The starting design was a nanobody (VHH) set against a DUF5678 domain-containing protein from Streptosporangiales, lying on a largely helical surface. All structures and binding outcomes here were computed, not measured.

Starting nanobody: QVQLVESGGGLVQAGGSLRLSCAASGRTFGITLMGWFRQAPGKEREFVAAIQWSGDFTYYADSVKGRFTISRDNAKNTVYLQMNSLKPEDTAVYYCAAISPSQSRFGLSNANYWGQGTQVTVSS

Target: MTSELAERKRALELLRTAFPDYRIVFSKGRWVAVSAGSPPEVFFAESPSRLCGQLFQAQLRAGGTVVPFRRAVPPRDGTAEAAP

Here is the predicted structure of the unmutated complex.
Amino acid sequence: MTSELAERKRALELLRTAFPDYRIVFSKGRWVAVSAGSPPEVFFAESPSRLCGQLFQAQLRAGGTVVPFRRAVPPRDGTAEAAP
Amino acid sequence: QVQLVESGGGLVQAGGSLRLSCAASGRTFGITLMGWFRQAPGKEREFVAAIQWSGDFTYYADSVKGRFTISRDNAKNTVYLQMNSLKPEDTAVYYCAAISPSQSRFGLSNANYWGQGTQVTVSS
């Protein structure tokens, strides 16, 4: 049990360092991450590796060169922008 | 603004080894995380491994832990995936991915980059 707790603590430190925009906890047998966004996204995983994959993939989808609703990007020609 | 080019894929017998490379070029300043995903025919793309660009973070999918090693050479802007003890179920197109922060009108966001993929085929 002691090595599991140490491994859990190290995994939390690594995940928090890699994904600083997320609040990451281990609670009630689950790995949980909550984004800082609005609305916040919540991720659940059975292992830190699965959570890492979910967060990496989520950041890749969110962090593309497209900024979908921060600025109403589709009307580049200067017409009225849609609210997100 | 960042290009990712994978190499090192190919055909290998089960139990064999391959080393994949992913070279980043262009405006690579600010890359914070790089990693590998794979997609087998008829399956969803799945996470394989990730490495923090400046730090000690590495993480692996359970299916590859102990067999694959991710590493980096920051001077060459390159990430490596050493794949040992390969199995037929490792057969897939392997994609490199990278995340870097960018500024936007509404705050910090991440730009994401994908390579075109490299085929790995493990025969039984």

Numbering is sequential along each chain, not by an antibody scheme. The nanobody's L33 (CDR1), A50 (CDR2), I99 (CDR3) and framework residues F37 and F47 gathered around target F56, while F37, A97, I99, N112 and W114 covered target L60. In CDR2, F57 and Y59 lay across a neighbouring patch that included target L14, L15 and C52. Each mutant was made from the best design so far, called the reference, and compared with it.

N110F+A111Y changed two CDR3 residues: N110 had hydrogen-bonded to target Q59, and A111 had no lasting contact. The prediction was about level, so the reference stayed. In a shifted pose, F110 lay against target P20, D21 and Q59, Y111 found no steady partner, and nanobody Q52 reached target L14. The added packing may simply have offset the lost hydrogen bond.

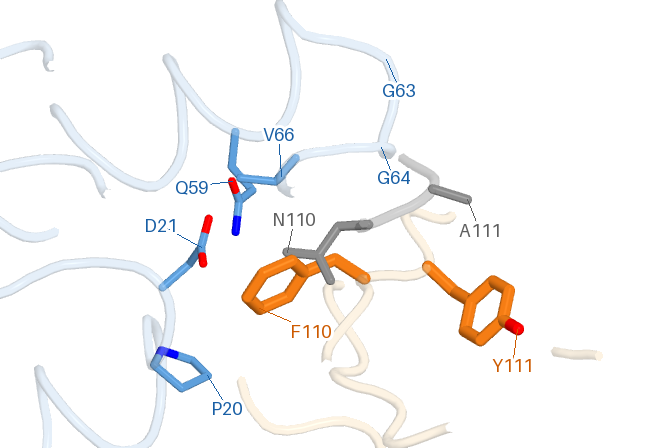
N110F+A111Y near target P20, D21 and Q59, with old side chains gray, new ones orange and target residues blue. These views use one predicted model apiece and draw its polar contacts as dashes; the text follows the consensus of the predictions, so the two can differ.

A97V enlarged a CDR3 alanine that rested on target L60. The modelled interaction was essentially unchanged. The pose moved and V97 met target F56 instead, while nanobody A50 lost its contact there, apparently an even trade.

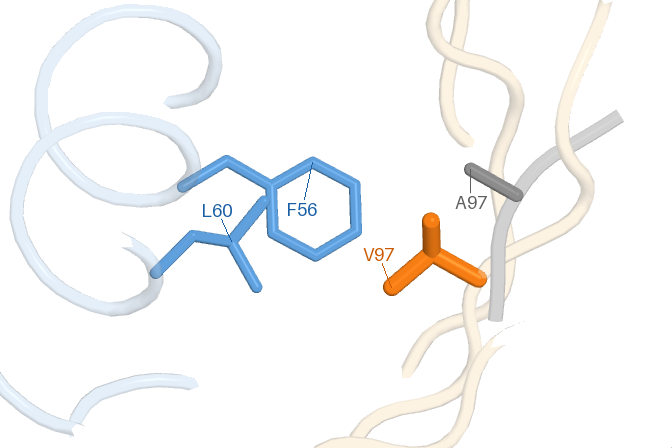
A97V with target F56 and L60.

G35E+Y59W replaced a CDR1 glycine that grazed target F56 and the CDR2 tyrosine covering target L15, P48, S49 and C52. This mutant was a poorer predicted binder, with no reliable pose. A charge beside F56 or a misfitting larger ring could be responsible; the pair did not separate them.

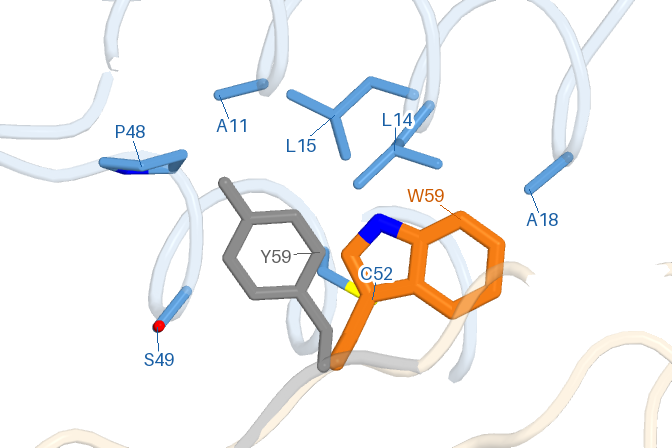
Y59W, overlaid on the reference pose, with target L15, P48, S49 and C52.

A98L+N112I altered CDR3 beside target L60, which A98 only brushed and N112 both leaned on and hydrogen-bonded through the target backbone. The mutant came out behind in the prediction and could not be placed with confidence. Crowding or the loss of that hydrogen-bonding amide might explain it.

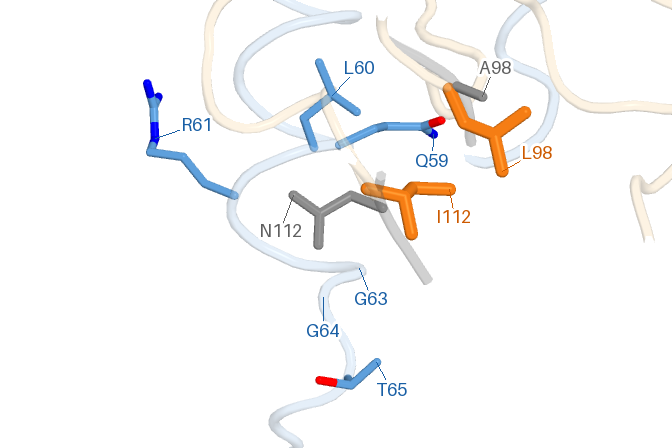
A98L+N112I, overlaid on the reference pose, near target Q59, L60 and G63.

N110T put a shorter polar residue in place of the asparagine bonded to target Q59. Predicted binding held about steady. With the pose shifted, T110 hydrogen-bonded to target D21 and touched Q59. Nanobody R45 gained a backbone hydrogen bond with target Q57, and nanobody Q52 and A97 reached target L14 and F56, respectively. The original bond to Q59 looked dispensable.

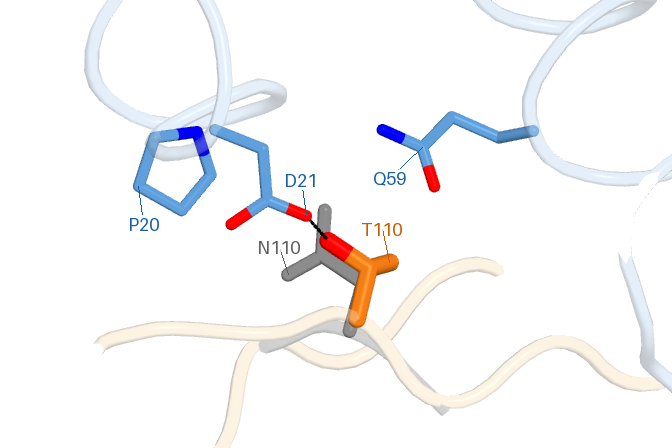
N110T with target P20, D21 and Q59, the old binder overlaid on the new pose.

Y113I swapped a CDR3 tyrosine that had no regular contact with the target. The mutant was neither a better nor a poorer predicted binder. I113 only skimmed target L60 and nanobody A97 picked up target F56, evidently too little to matter.

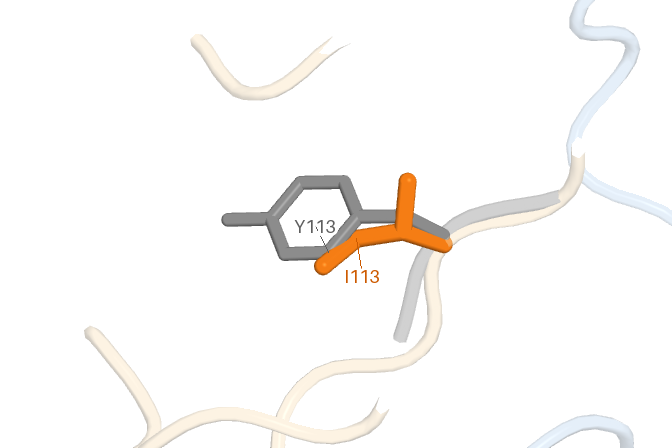
Close-up of Y113I, with no target residue near enough to draw.

I99L+Y113K changed that same tyrosine along with the CDR3 isoleucine lying on target F56, Q59 and L60. The modelled interaction got stronger, and this mutant became the reference. In the new pose, L99 touched target F19, F56 and Q59, while K113 made no steady contact. Nanobody R45 gained the backbone hydrogen bond with target Q57, and N110 lost its bond to target Q59. Leucine's different branching may suit the two aromatic rings, but neither mutation was tested alone.

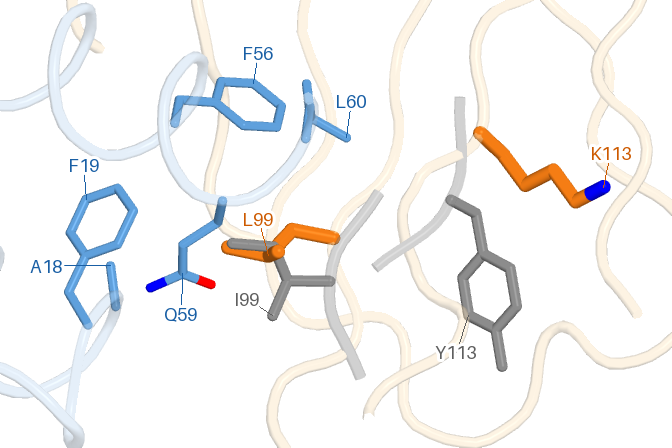
I99L+Y113K with target F19, F56, Q59 and L60.

A50V added two methyl groups to the CDR2 alanine sitting against target F56. It was a poorer predicted binder and gave no dependable pose. There was probably little spare room against that ring.

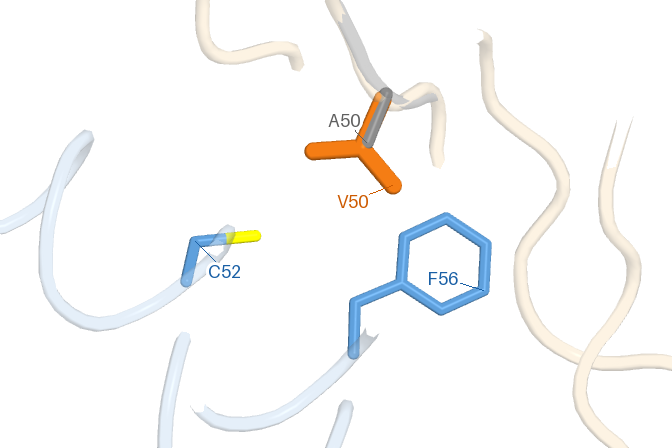
A50V, overlaid on the reference pose, with target C52 and F56.

G107I placed a branched side chain on a CDR3 glycine with no persistent target contact. The mutant fell behind in the prediction, its placement uncertain. Contacts did not explain this, though the loop may need glycine's backbone freedom.

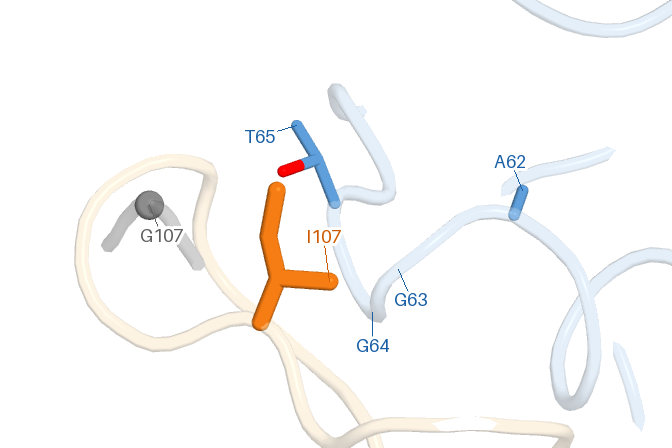
G107I, overlaid on the reference pose, near target A62 to T65.

L33W put tryptophan in place of the CDR1 leucine nestled against target F19 and F56. The modelled interaction got far weaker, and no trustworthy pose emerged. The space by those rings may be closely matched to leucine's size and shape.

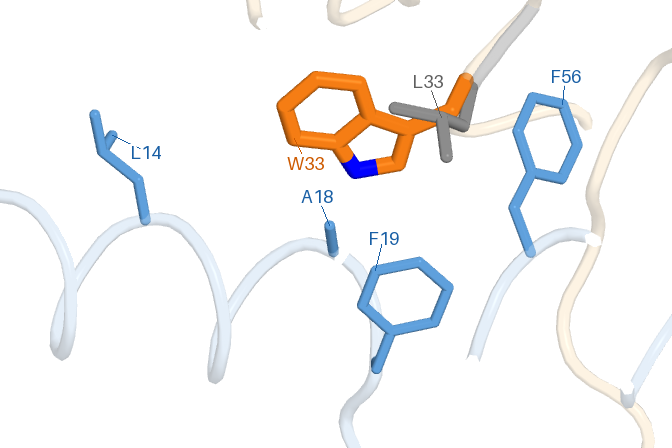
L33W, overlaid on the reference pose, with target A18, F19 and F56.

L33Y offered target F19 and F56 a tyrosine instead of the same leucine. This was a much poorer predicted binder, again without a settled pose. A flat ring with a polar tip apparently could not reproduce the aliphatic fit.

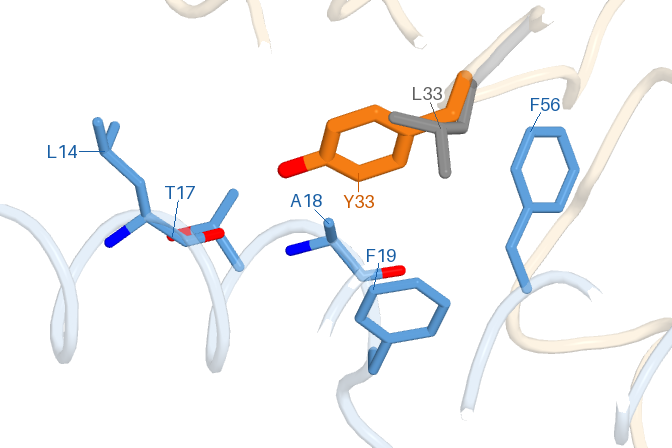
L33Y, overlaid on the reference pose, with target A18, F19 and F56.

G35D introduced an acid at the CDR1 glycine just within reach of target F56. It came out far behind in the prediction and had no convincing pose. As may have happened with G35E, a carboxylate was probably forced into a tight, nonpolar space where shedding its water is costly.

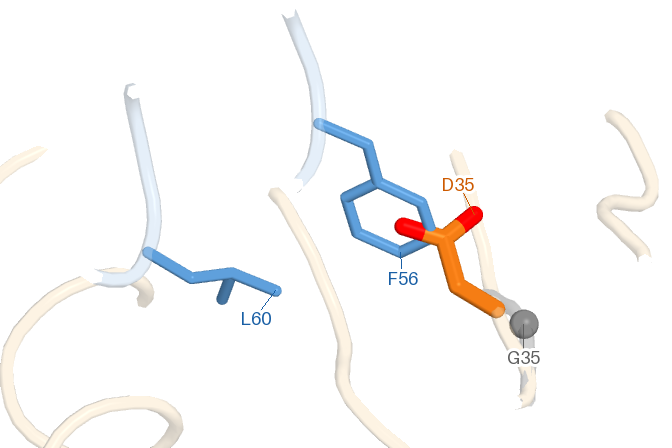
G35D, overlaid on the reference pose, with target F56 and L60.

L33A trimmed the leucine on target F19 and F56 to a methyl group. Predicted binding was far weaker, with the pose unresolved. Alanine presumably could not fill the space that leucine had occupied.

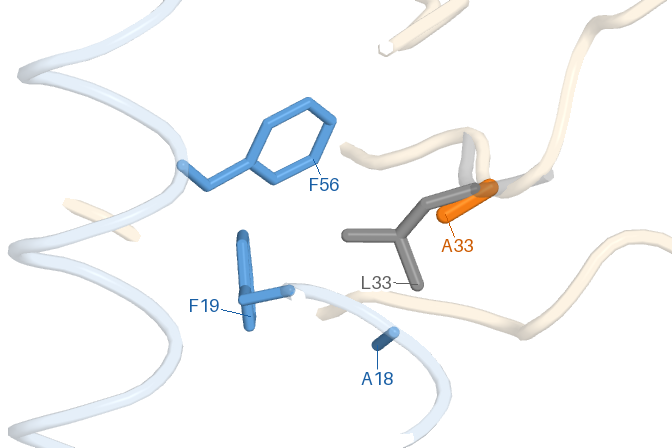
L33A, overlaid on the reference pose, with target A18, F19 and F56.

F57N exchanged a CDR2 phenylalanine, which in the reference touched only target L14, for a small polar residue. The mutant came out far ahead in the prediction and was adopted as the reference. N57 still touched L14, the pose shifted, and nanobody Q52 came to rest on target A18. Removing the ring may have let CDR2 settle more comfortably, although the contacts changed little for so large a gain.

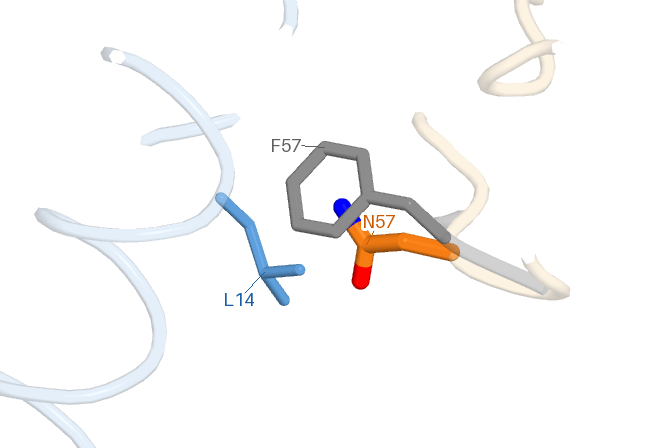
F57N with target L14.

L33G removed the side chain facing target F19 and F56 altogether. The modelled interaction weakened sharply, leaving no credible pose. With both larger and smaller replacements losing heavily, a close fit to leucine was the likeliest explanation.

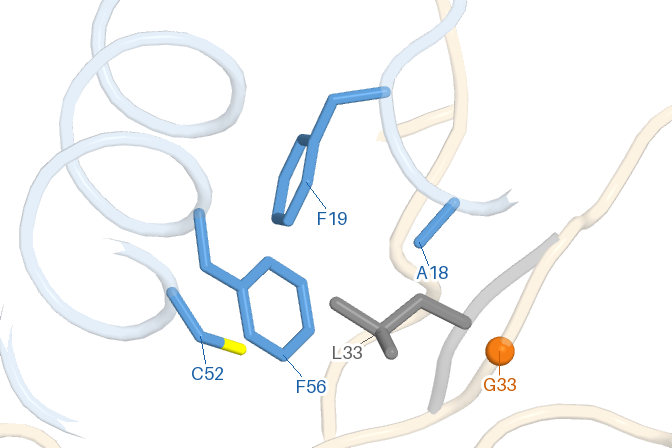
L33G, overlaid on the reference pose, with target A18, F19 and F56.

S109M lengthened a CDR3 serine that had no consistent target partner. The prediction hardly moved, and the reference was kept. M109 reached target V66 in a shifted pose, but this contact was probably too peripheral to help.

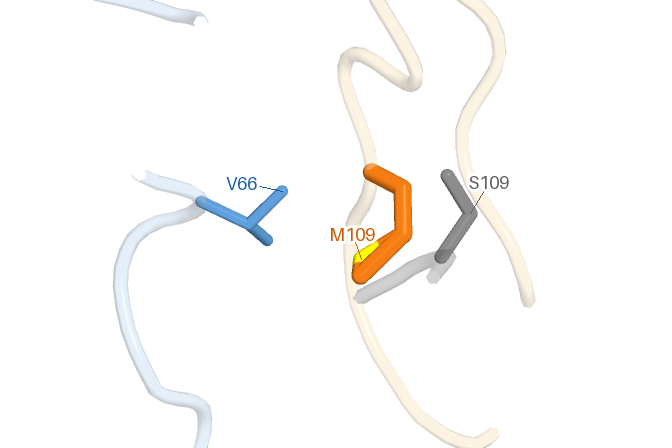
S109M with target V66.

Y59S+L99F shrank the CDR2 tyrosine on target L15, P48, S49 and C52 and enlarged the CDR3 leucine on target F19, F56 and Q59. The result was a far poorer predicted binder with no well-defined pose. Lost packing at position 59, crowding at 99, or both could account for it.

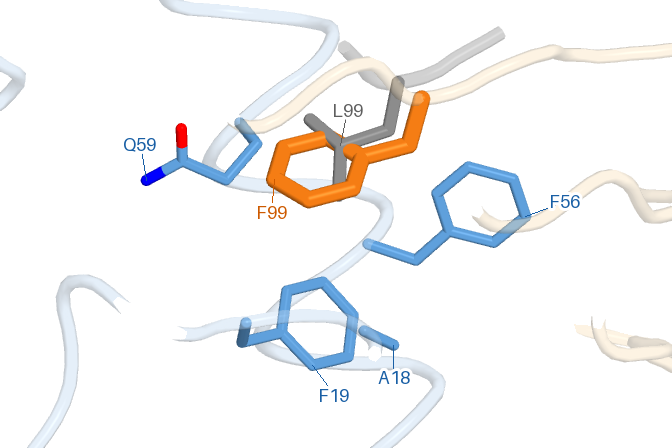
L99F with target A18, F19, F56 and Q59.

G55T gave a side chain to a CDR2 glycine that made no sustained target contact. This was a better predicted binder and took over as the reference. T55 lay against target L14, and as the pose shifted nanobody N112 met target G63. Threonine's methyl group plausibly added nonpolar contact while its hydroxyl could stay solvated.

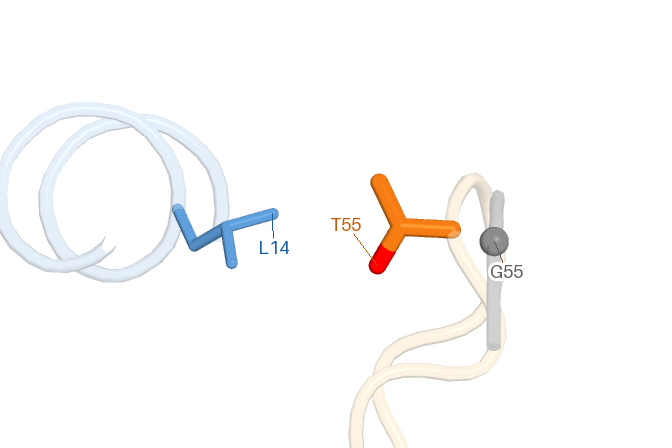
G55T with target L14.

Q52S shortened the CDR2 glutamine that now hydrogen-bonded to the backbone of target L14 and lay on A18. The mutant came out about even in the prediction and was not kept. The pose shifted and S52 had only a glancing contact with A18, suggesting that the glutamine's contacts were not essential.

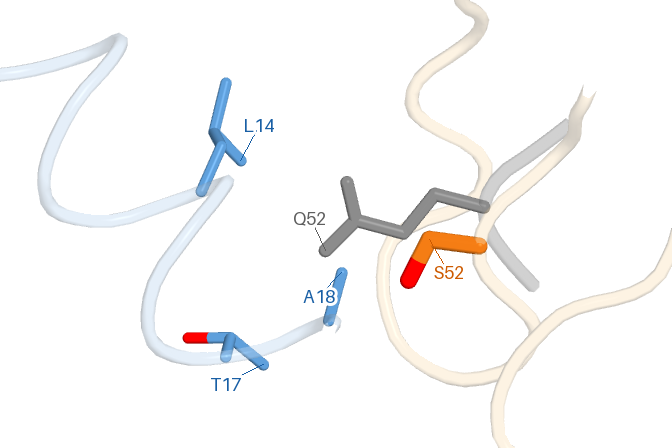
Q52S with target L14, T17 and A18.

The best design overall carried F57N+G55T+I99L+Y113K. It was a far better predicted binder than the start, with a confidently modelled interface.

Final nanobody: QVQLVESGGGLVQAGGSLRLSCAASGRTFGITLMGWFRQAPGKEREFVAAIQWSTDNTYYADSVKGRFTISRDNAKNTVYLQMNSLKPEDTAVYYCAALSPSQSRFGLSNANKWGQGTQVTVSS

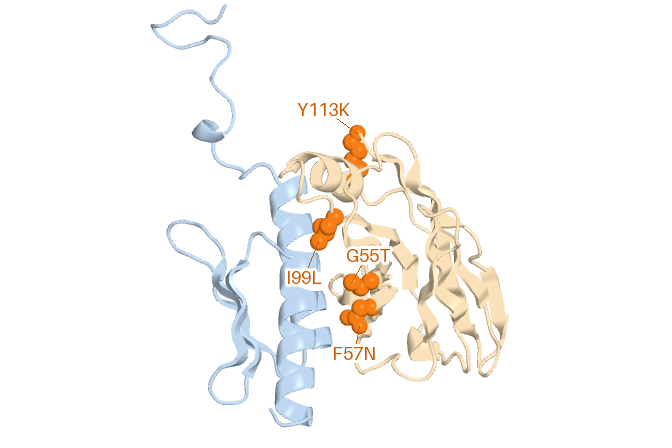
The final complex, with the target pale blue, the nanobody pale orange and side chains that differ from the start as orange spheres.

The predictions favored a closely fitted nonpolar surface around target F19, F56 and L60. On the nanobody, that meant leucine at 33, alanine at 50, glycine at 35 and an aliphatic residue at 99, where leucine arrived together with K113. Framework F37, F47 and W114 completed this surface but were never varied. Nanobody Y59 covered target L15, P48, S49 and C52, and both mutants that replaced it lost ground, though each carried a second mutation.

Beside target L14, the predictions favored modest polar side chains, asparagine at 57 and threonine at 55. The final model also had backbone hydrogen bonds involving nanobody R45 with target Q57 and Y60 with target S49, plus a salt bridge from nanobody D62 to target R50, none tested directly. Extra contacts from nanobody positions 109 and 110 brought no clear gain. The predictions argued against resizing L33, enlarging A50, putting an acid at 35 or a bulky residue at 107, and the pair A98L+N112I.